An aspartate at the end of a helix, next to two methionines, sets a negative charge beside a nonpolar patch on this target, a transcriptional regulator of the ArsR family. The binder is an antibody Fv, with residues numbered sequentially along each chain rather than by an antibody convention.

Target sequence: MTVIPALTPDQLSLLADAFRLLGDPTRLRIVMHCMDGPRSVGAIACELGLSQPLVSHHLRLLRTARLLRAVRQARHVFYTVSDHHISHMIADLAAHMAEKTTDQDAAQHP

Starting design: VH: QVQLVQSGAEVKKPGASVKVSCKASGYDFSIFYIHWVRQAPGQGLEWMGYIWPRNGTTKYNEKFKGKATMTSDTSASTAYMELSSLRSDDTAVYYCARTLLVDYPFKYWGQGTTVTVSS VL: DIVMTQSPSTLSASVGDRVTITCKASQSIDNRLAWYQQKPGKAPKLLISDASFLLSGVPSRFSGSGSGTEFTLTISSLQPDDFATYFCQQYRYLPLTFGQGTKLEIK

Modelled complex:
Amino acid sequence: MTVIPALTPDQLSLLADAFRLLGDPTRLRIVMHCMDGPRSVGAIACELGLSQPLVSHHLRLLRTARLLRAVRQARHVFYTVSDHHISHMIADLAAHMAEKTTDQDAAQHP
Amino acid sequence: QVQLVQSGAEVKKPGASVKVSCKASGYDFSIFYIHWVRQAPGQGLEWMGYIWPRNGTTKYNEKFKGKATMTSDTSASTAYMELSSLRSDDTAVYYCARTLLVDYPFKYWGQGTTVTVSS
Amino acid sequence: DIVMTQSPSTLSASVGDRVTITCKASQSIDNRLAWYQQKPGKAPKLLISDASFLLSGVPSRFSGSGSGTEFTLTISSLQPDDFATYFCQQYRYLPLTFGQGTKLEIK
């Protein structure tokens, strides 16, 4: 007998909070940079033109929500996407948005 | 660590075909675009097209439509490009490159595969 | 197709010189321009994206500027490791297109 997974009310709230966090463009850019490869706070700050304290704040929110995870390597901490579920969801939505933009660009650029 | 390792150099006669491989490691192969770029001897770089391994979608530069066929094998984390009906002006180095989105610049490149077409 | 035209095609310079390479697009590409360095027998290396964003690990003597149709790459004080070929690339429109390259040689 296979039980179909169901979210508890607490799990549904956590899922909703995760989407709320990703709804911020800065946090979404941070996650996408971490999808492209593991990143330290300094690298993210440099790549996005943001202060390290601001990046650290966003990383703490994203890690607590289990959207990113921290990996310690020697004396450095790197951030990456928690698992394939998160990265696949973002990649699929990004591809969807790019298809819509390409269609509009093709229609507007005869 | 992201790596793209391409197959070895090939020497072919006109009319033959060649299949170049690009084996990926250190990341989730399925969600990143693989682009192919050619560089003829002493020449600049030409974008040939891309494949998105997650669903197999391809886009070809019109110049290479009918010449190049791009495929991937997600279980092997490998992208392929086949060149058909080779001519001497297909002699070039062929690179693969990885991007998260189609309109990203190329940060990660394979080492290149030299294809030489001569009689 | 967007034509990317680099100048000069060859540049001779000495260690310590300030050098500038230009890239012109046949129509506006906004800031969607990258600069690459390529050494013989090697794949291109991305130096700059979005016209002016210096990638991590690239020396600060490299800088980029421009938008629309005209772009520059500047090396403020040339080092021996900088002798290479440089390419610009636009990524606003498909097909993606590269400049023809600028070979930077020791004088």

All structures and binding outcomes here are computational estimates, and none has been measured. Each trial makes one substitution in the parent sequence, the best design up to that point, and is compared with it.

The first trial changes heavy-chain Trp52 to Leu in CDR-H2, where the indole rests on target Ala95. Predicted binding is reduced, and the variant cannot be placed reliably on the target. Leucine is still nonpolar, but it may be too small to cover the same stretch of helix.

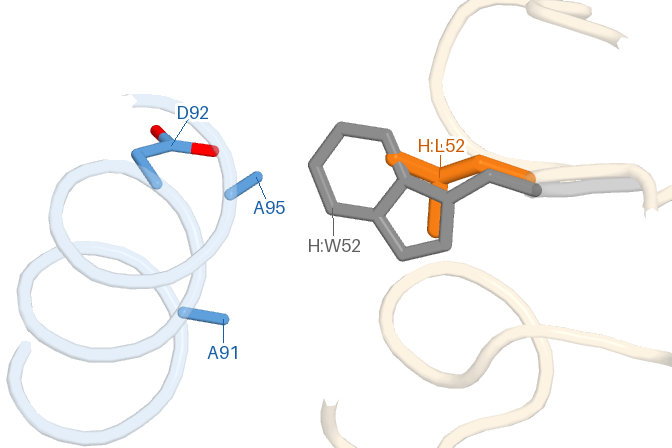
Heavy-chain Trp52 to Leu, with the old side chain gray, the new one orange, and target Ala91, Asp92 and Ala95 blue. Only one of the repeated predictions is pictured each time, with dashes for its possible hydrogen bonds; only those that persist from model to model count as bonds in the text.

In the same loop, heavy-chain Arg54 lies against target His88 and forms a salt bridge with target Asp92. Changing Arg54 to Lys is disfavored by the calculation and leaves the binding geometry uncertain. Since the charge is conserved, arginine's reach or its flat guanidinium group probably matters.

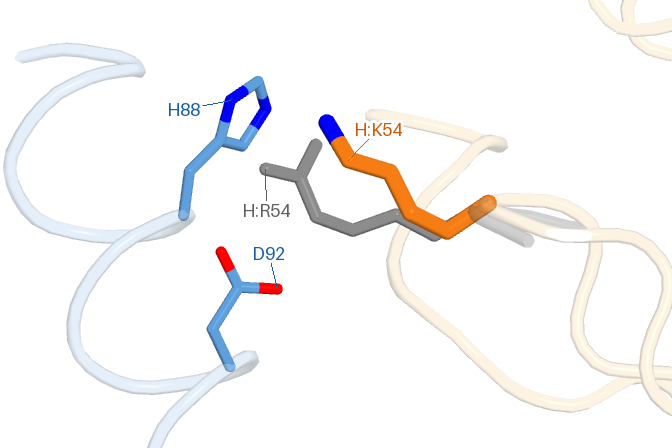
Heavy-chain Arg54 to Lys, overlaid on the parent's pose, with target His88 and Asp92.

Heavy-chain Arg54 to Tyr offers an aromatic ring to the same histidine and aspartate. Computed binding goes down, with no dependable model of the complex. Taken with the lysine result, this suggests that the position needs charge and a flat packing surface together.

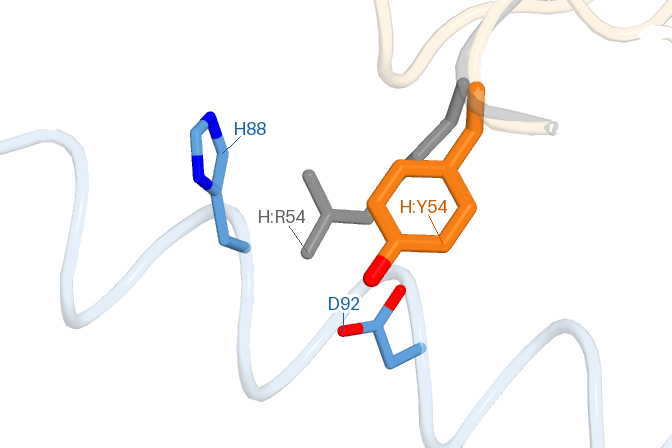
Heavy-chain Arg54 to Tyr, overlaid on the parent's pose, with target His88 and Asp92.

In CDR-H3, heavy-chain Leu100 to Thr replaces the side chain nestled against target Met32 and Met35. The variant underperforms in silico, and its contacts cannot be assigned. A shorter, partly polar residue is plausibly a poor partner for two methionines.

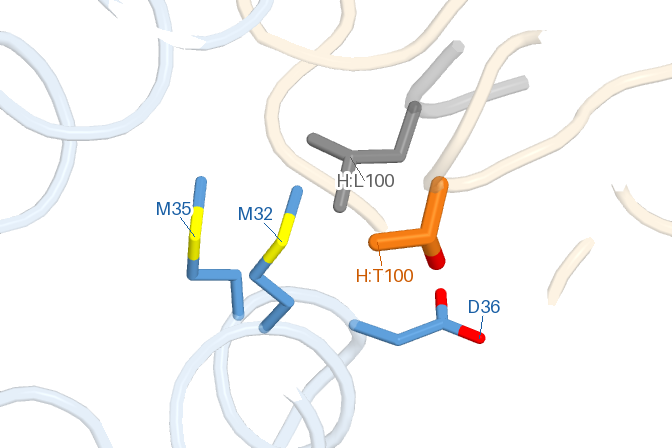
Heavy-chain Leu100 to Thr beside target Met32, Met35 and Asp36.

Heavy-chain Ile31 to Thr alters a CDR-H1 residue that touches target Ser87, His88 and Ala91. The result is a poorer predicted binder with no settled orientation. Threonine keeps the branched shape, so the likely cost is lost nonpolar surface.

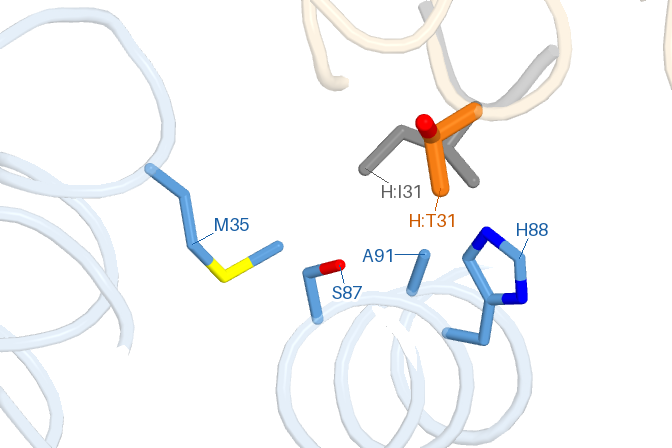
Heavy-chain Ile31 to Thr, superimposed on the parent's pose, with target Met35, Ser87, His88 and Ala91.

At the base of CDR-H3, heavy-chain Arg98 makes a salt bridge with target Asp36, the aspartate beside the methionines, and a hydrogen bond to its backbone. With Arg98 to Gly, predicted binding is reduced and no trustworthy complex emerges. Glycine can supply neither interaction and may also loosen the loop.

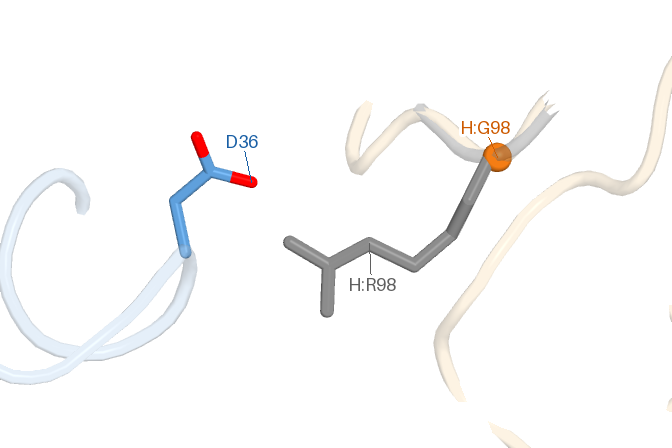
Heavy-chain Arg98 to Gly, superimposed on the parent's pose, with target Asp36.

Heavy-chain Ile31 to His returns to the contact with target Ser87, His88 and Ala91. The calculation disfavors it and leaves the new ring's placement unresolved. Both a smaller and a larger polar residue fall short, which points to a preference for aliphatic packing here.

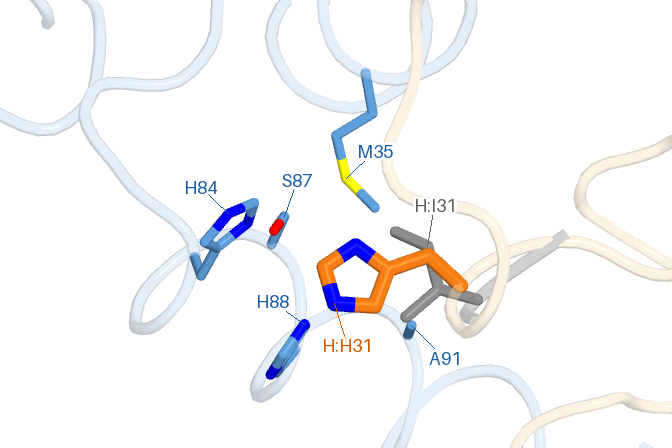
Heavy-chain Ile31 to His, overlaid on the parent's pose, with target Met35, His84, Ser87, His88 and Ala91.

Heavy-chain Trp52 to Lys exchanges the ring on target Ala95 for a flexible, charged chain. Computed binding falls, and the model is too uncertain to show new contacts. Any attraction to nearby acidic target residues apparently does not make up for the indole's broad face.

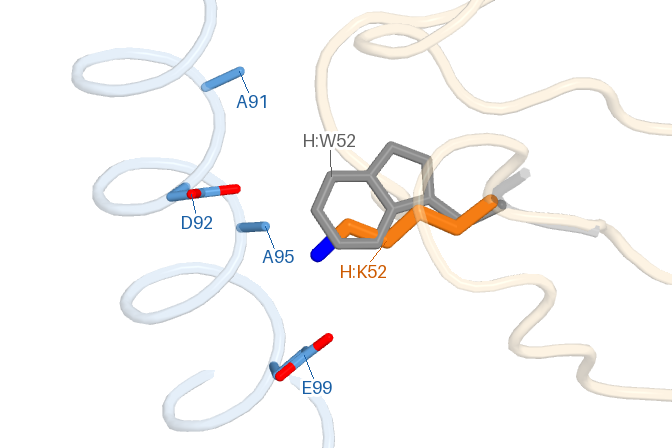
Heavy-chain Trp52 to Lys near target Ala91, Asp92, Ala95 and Glu99.

In CDR-H1, heavy-chain Asp28 hydrogen-bonds to target His84 and His88 and also leans on His84. Changing Asp28 to Asn gives a poorer predicted binder, without a well-defined pose. The two side chains are nearly the same size, so the histidines may prefer a charged carboxylate to a neutral amide. The starting design is still the parent sequence.

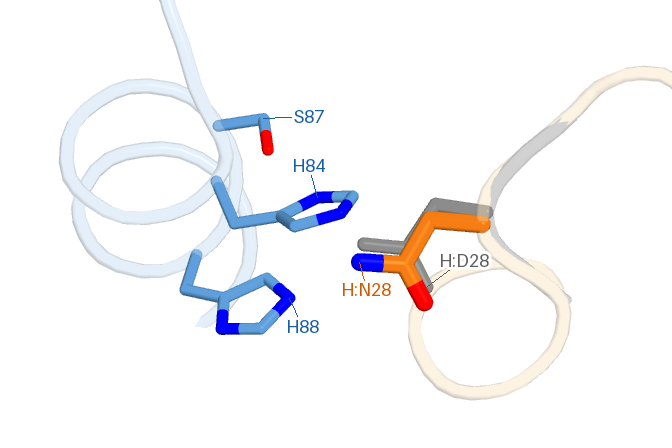
Heavy-chain Asp28 to Asn, overlaid on the parent's pose, with target His84, Ser87 and His88.

Light-chain Phe53 to Ile changes a CDR-L2 residue that sits against target Cys46 and Glu47. Predicted binding is greatly improved, and this variant becomes the parent sequence. Isoleucine keeps the Glu47 contact and gives up Cys46, while the backbone of light-chain Ser56 gains a hydrogen bond to Glu47. The smaller side chain may let the loop settle closer to the helix, although these modest changes do not fully explain so large a gain.

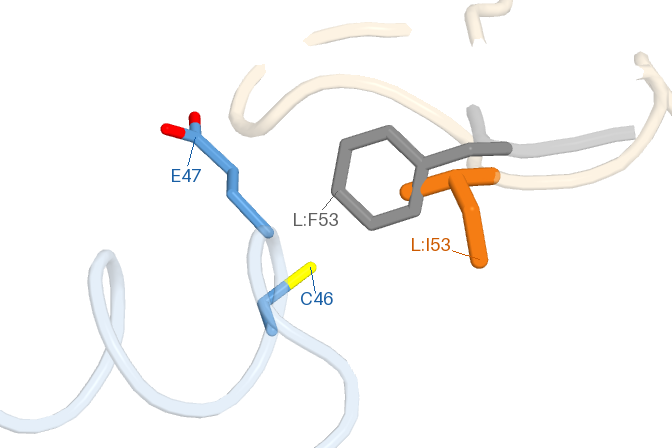
Light-chain Phe53 to Ile beside target Cys46 and Glu47.

Heavy-chain Arg98 to Asn puts a short amide in place of the arginine that holds the side chain and backbone of target Asp36. Computed binding drops sharply, and the complex loses its defined arrangement. Like glycine, asparagine lacks both length and positive charge, which this contact seems to require.

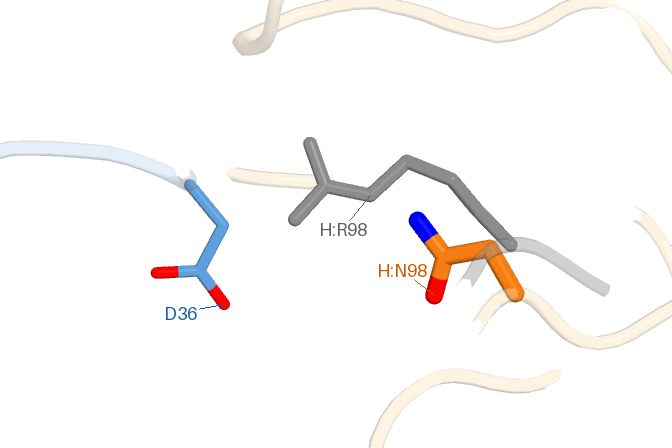
Heavy-chain Arg98 to Asn beside target Asp36.

Light-chain Ser56, at the edge of CDR-L2, touches target Glu47 and hydrogen-bonds to it through the main chain. With Ser56 to Asn, predicted binding is essentially unchanged, so serine stays. Asparagine preserves both interactions and also reaches target Ala43, an addition that appears to be worth little.

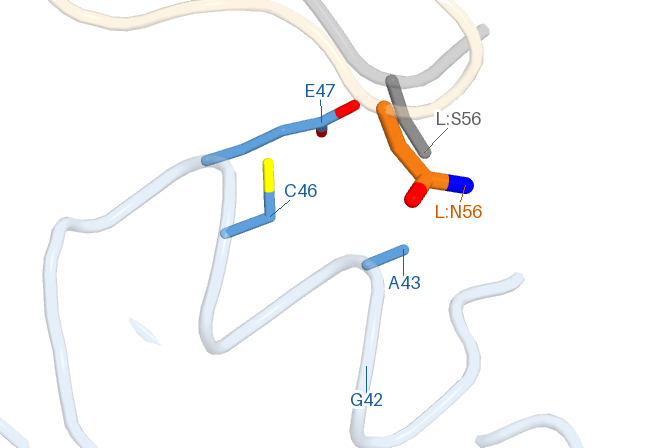
Light-chain Ser56 to Asn with target Gly42, Ala43, Cys46 and Glu47.

Light-chain Ser56 to Phe brings a large nonpolar ring to the same spot beside target Glu47. It outperforms the parent sequence in silico and is carried forward. The backbone hydrogen bond persists, and the residue now spreads over target Gly42, Ala43, Cys46 and Glu47. Glycine and alanine leave a shallow surface on the helix, which a flat ring probably covers better than serine or asparagine can.

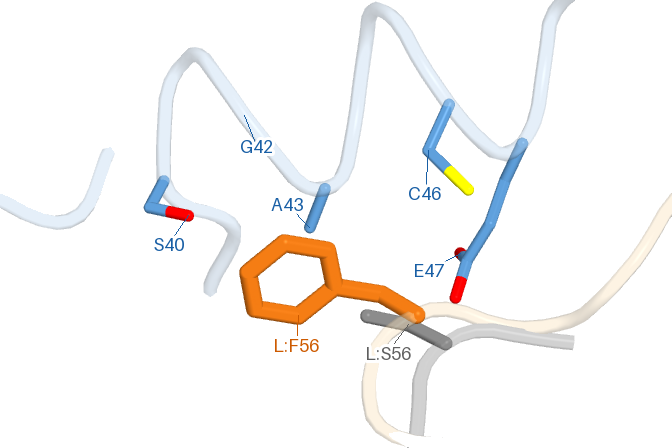
Light-chain Ser56 to Phe with target Ser40, Gly42, Ala43, Cys46 and Glu47.

Heavy-chain Lys107 to Arg alters a CDR-H3 residue whose positive charge lies close to that of target Arg39. The substitution is favored by the calculation and joins the parent sequence. The like charges remain neighbors, but the new arginine packs against Arg39 and forms a salt bridge with target Glu47. Elsewhere, heavy-chain Leu101 gains contact with target Ala94, and heavy-chain Tyr108 with target Asp36. Guanidinium groups can stack despite their charge, especially near a carboxylate, which may be why arginine suits this site better than lysine.

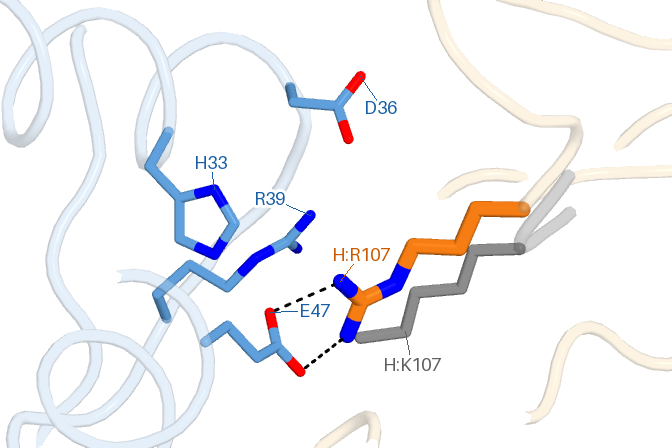
Heavy-chain Lys107 to Arg among target His33, Asp36, Arg39 and Glu47.

Heavy-chain Asp28 to Lys reverses the charge of a residue that, in the current parent sequence, hydrogen-bonds to target His88. The variant is a far poorer predicted binder and cannot be positioned with confidence. As with asparagine, loss of the carboxylate is the likely cause, and lysine's ammonium group cannot accept a hydrogen bond at all.

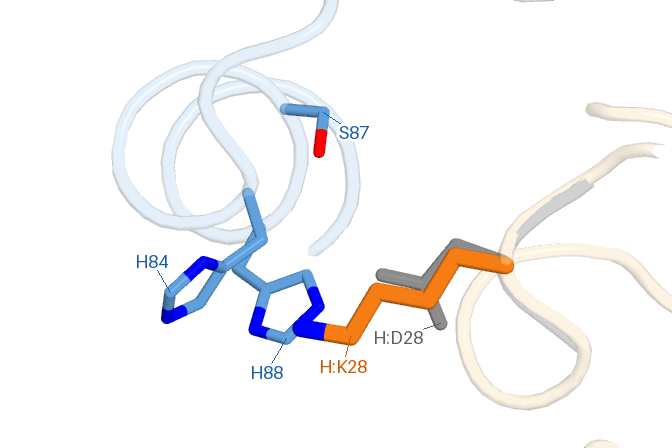
Heavy-chain Asp28 to Lys, superimposed on the parent's pose, with target His84, Ser87 and His88.

Heavy-chain Trp52 to Asn places a small polar residue where the indole meets target Ala95. Computed binding goes down, and tryptophan is retained. Asparagine makes no consistent contact with the target, and a new hydrogen bond from heavy-chain Ser30 to target His88 does not appear to compensate. Together with leucine and lysine, this suggests that the position needs a large aromatic surface.

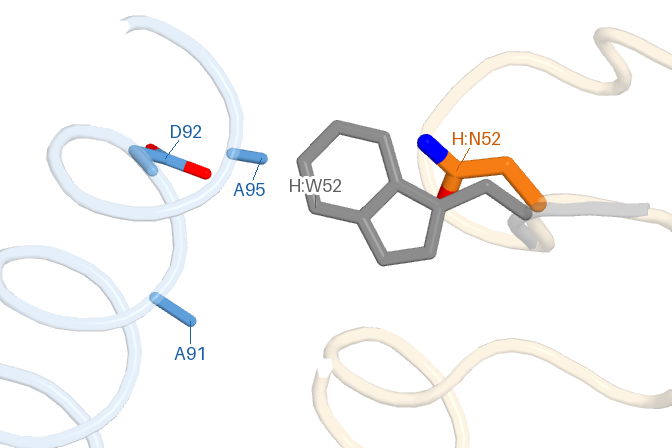
Heavy-chain Trp52 to Asn near target Ala91, Asp92 and Ala95.

The best design of the series combines light-chain Phe53 to Ile, light-chain Ser56 to Phe and heavy-chain Lys107 to Arg. Its predicted binding is far better than that of the starting design, and its interface is modelled with confidence.

Final sequence: VH: QVQLVQSGAEVKKPGASVKVSCKASGYDFSIFYIHWVRQAPGQGLEWMGYIWPRNGTTKYNEKFKGKATMTSDTSASTAYMELSSLRSDDTAVYYCARTLLVDYPFRYWGQGTTVTVSS VL: DIVMTQSPSTLSASVGDRVTITCKASQSIDNRLAWYQQKPGKAPKLLISDASILLFGVPSRFSGSGSGTEFTLTISSLQPDDFATYFCQQYRYLPLTFGQGTKLEIK

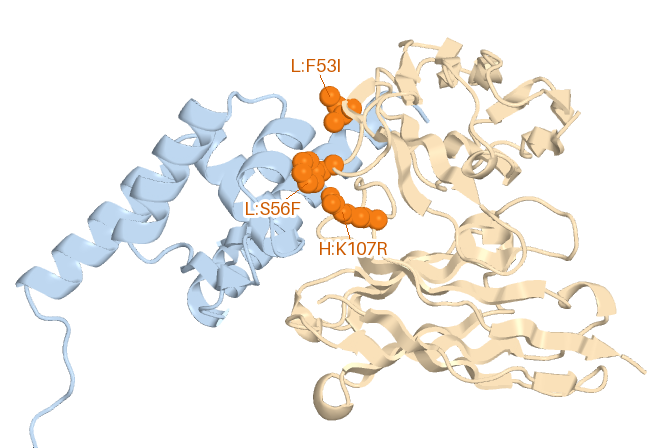
The whole final complex, with the target pale blue, the binder pale orange and the side chains that differ from the start as orange spheres.

The predictions favor a binder that pairs the site's acidic residues with arginines and covers the surfaces between them with nonpolar side chains. Heavy-chain Arg98 meets target Asp36, heavy-chain Arg54 meets target Asp92, and heavy-chain Arg107 meets target Glu47. Light-chain Arg92 also pairs with target Asp105, though no trial tests it. Target His88 is best served by the carboxylate of heavy-chain Asp28.

For packing, the calculations prefer aliphatic residues at heavy-chain Leu100, against target Met32 and Met35, and at heavy-chain Ile31, against target Ser87, His88 and Ala91. They prefer aromatic rings where the target's helices carry small residues, with heavy-chain Trp52 over target Ala95 and light-chain Phe56 over target Gly42 and Ala43. At light-chain position 53, beside target Glu47, compact isoleucine is much preferred to phenylalanine.

The changes to avoid, by the same predictions, are polar residues at heavy-chain positions 31 and 100, smaller nonaromatic residues at heavy-chain position 52, and loss of the charges at heavy-chain positions 28, 54 and 98. Charge alone is not enough, since lysine gives weaker computed binding than arginine at both heavy-chain positions 54 and 107.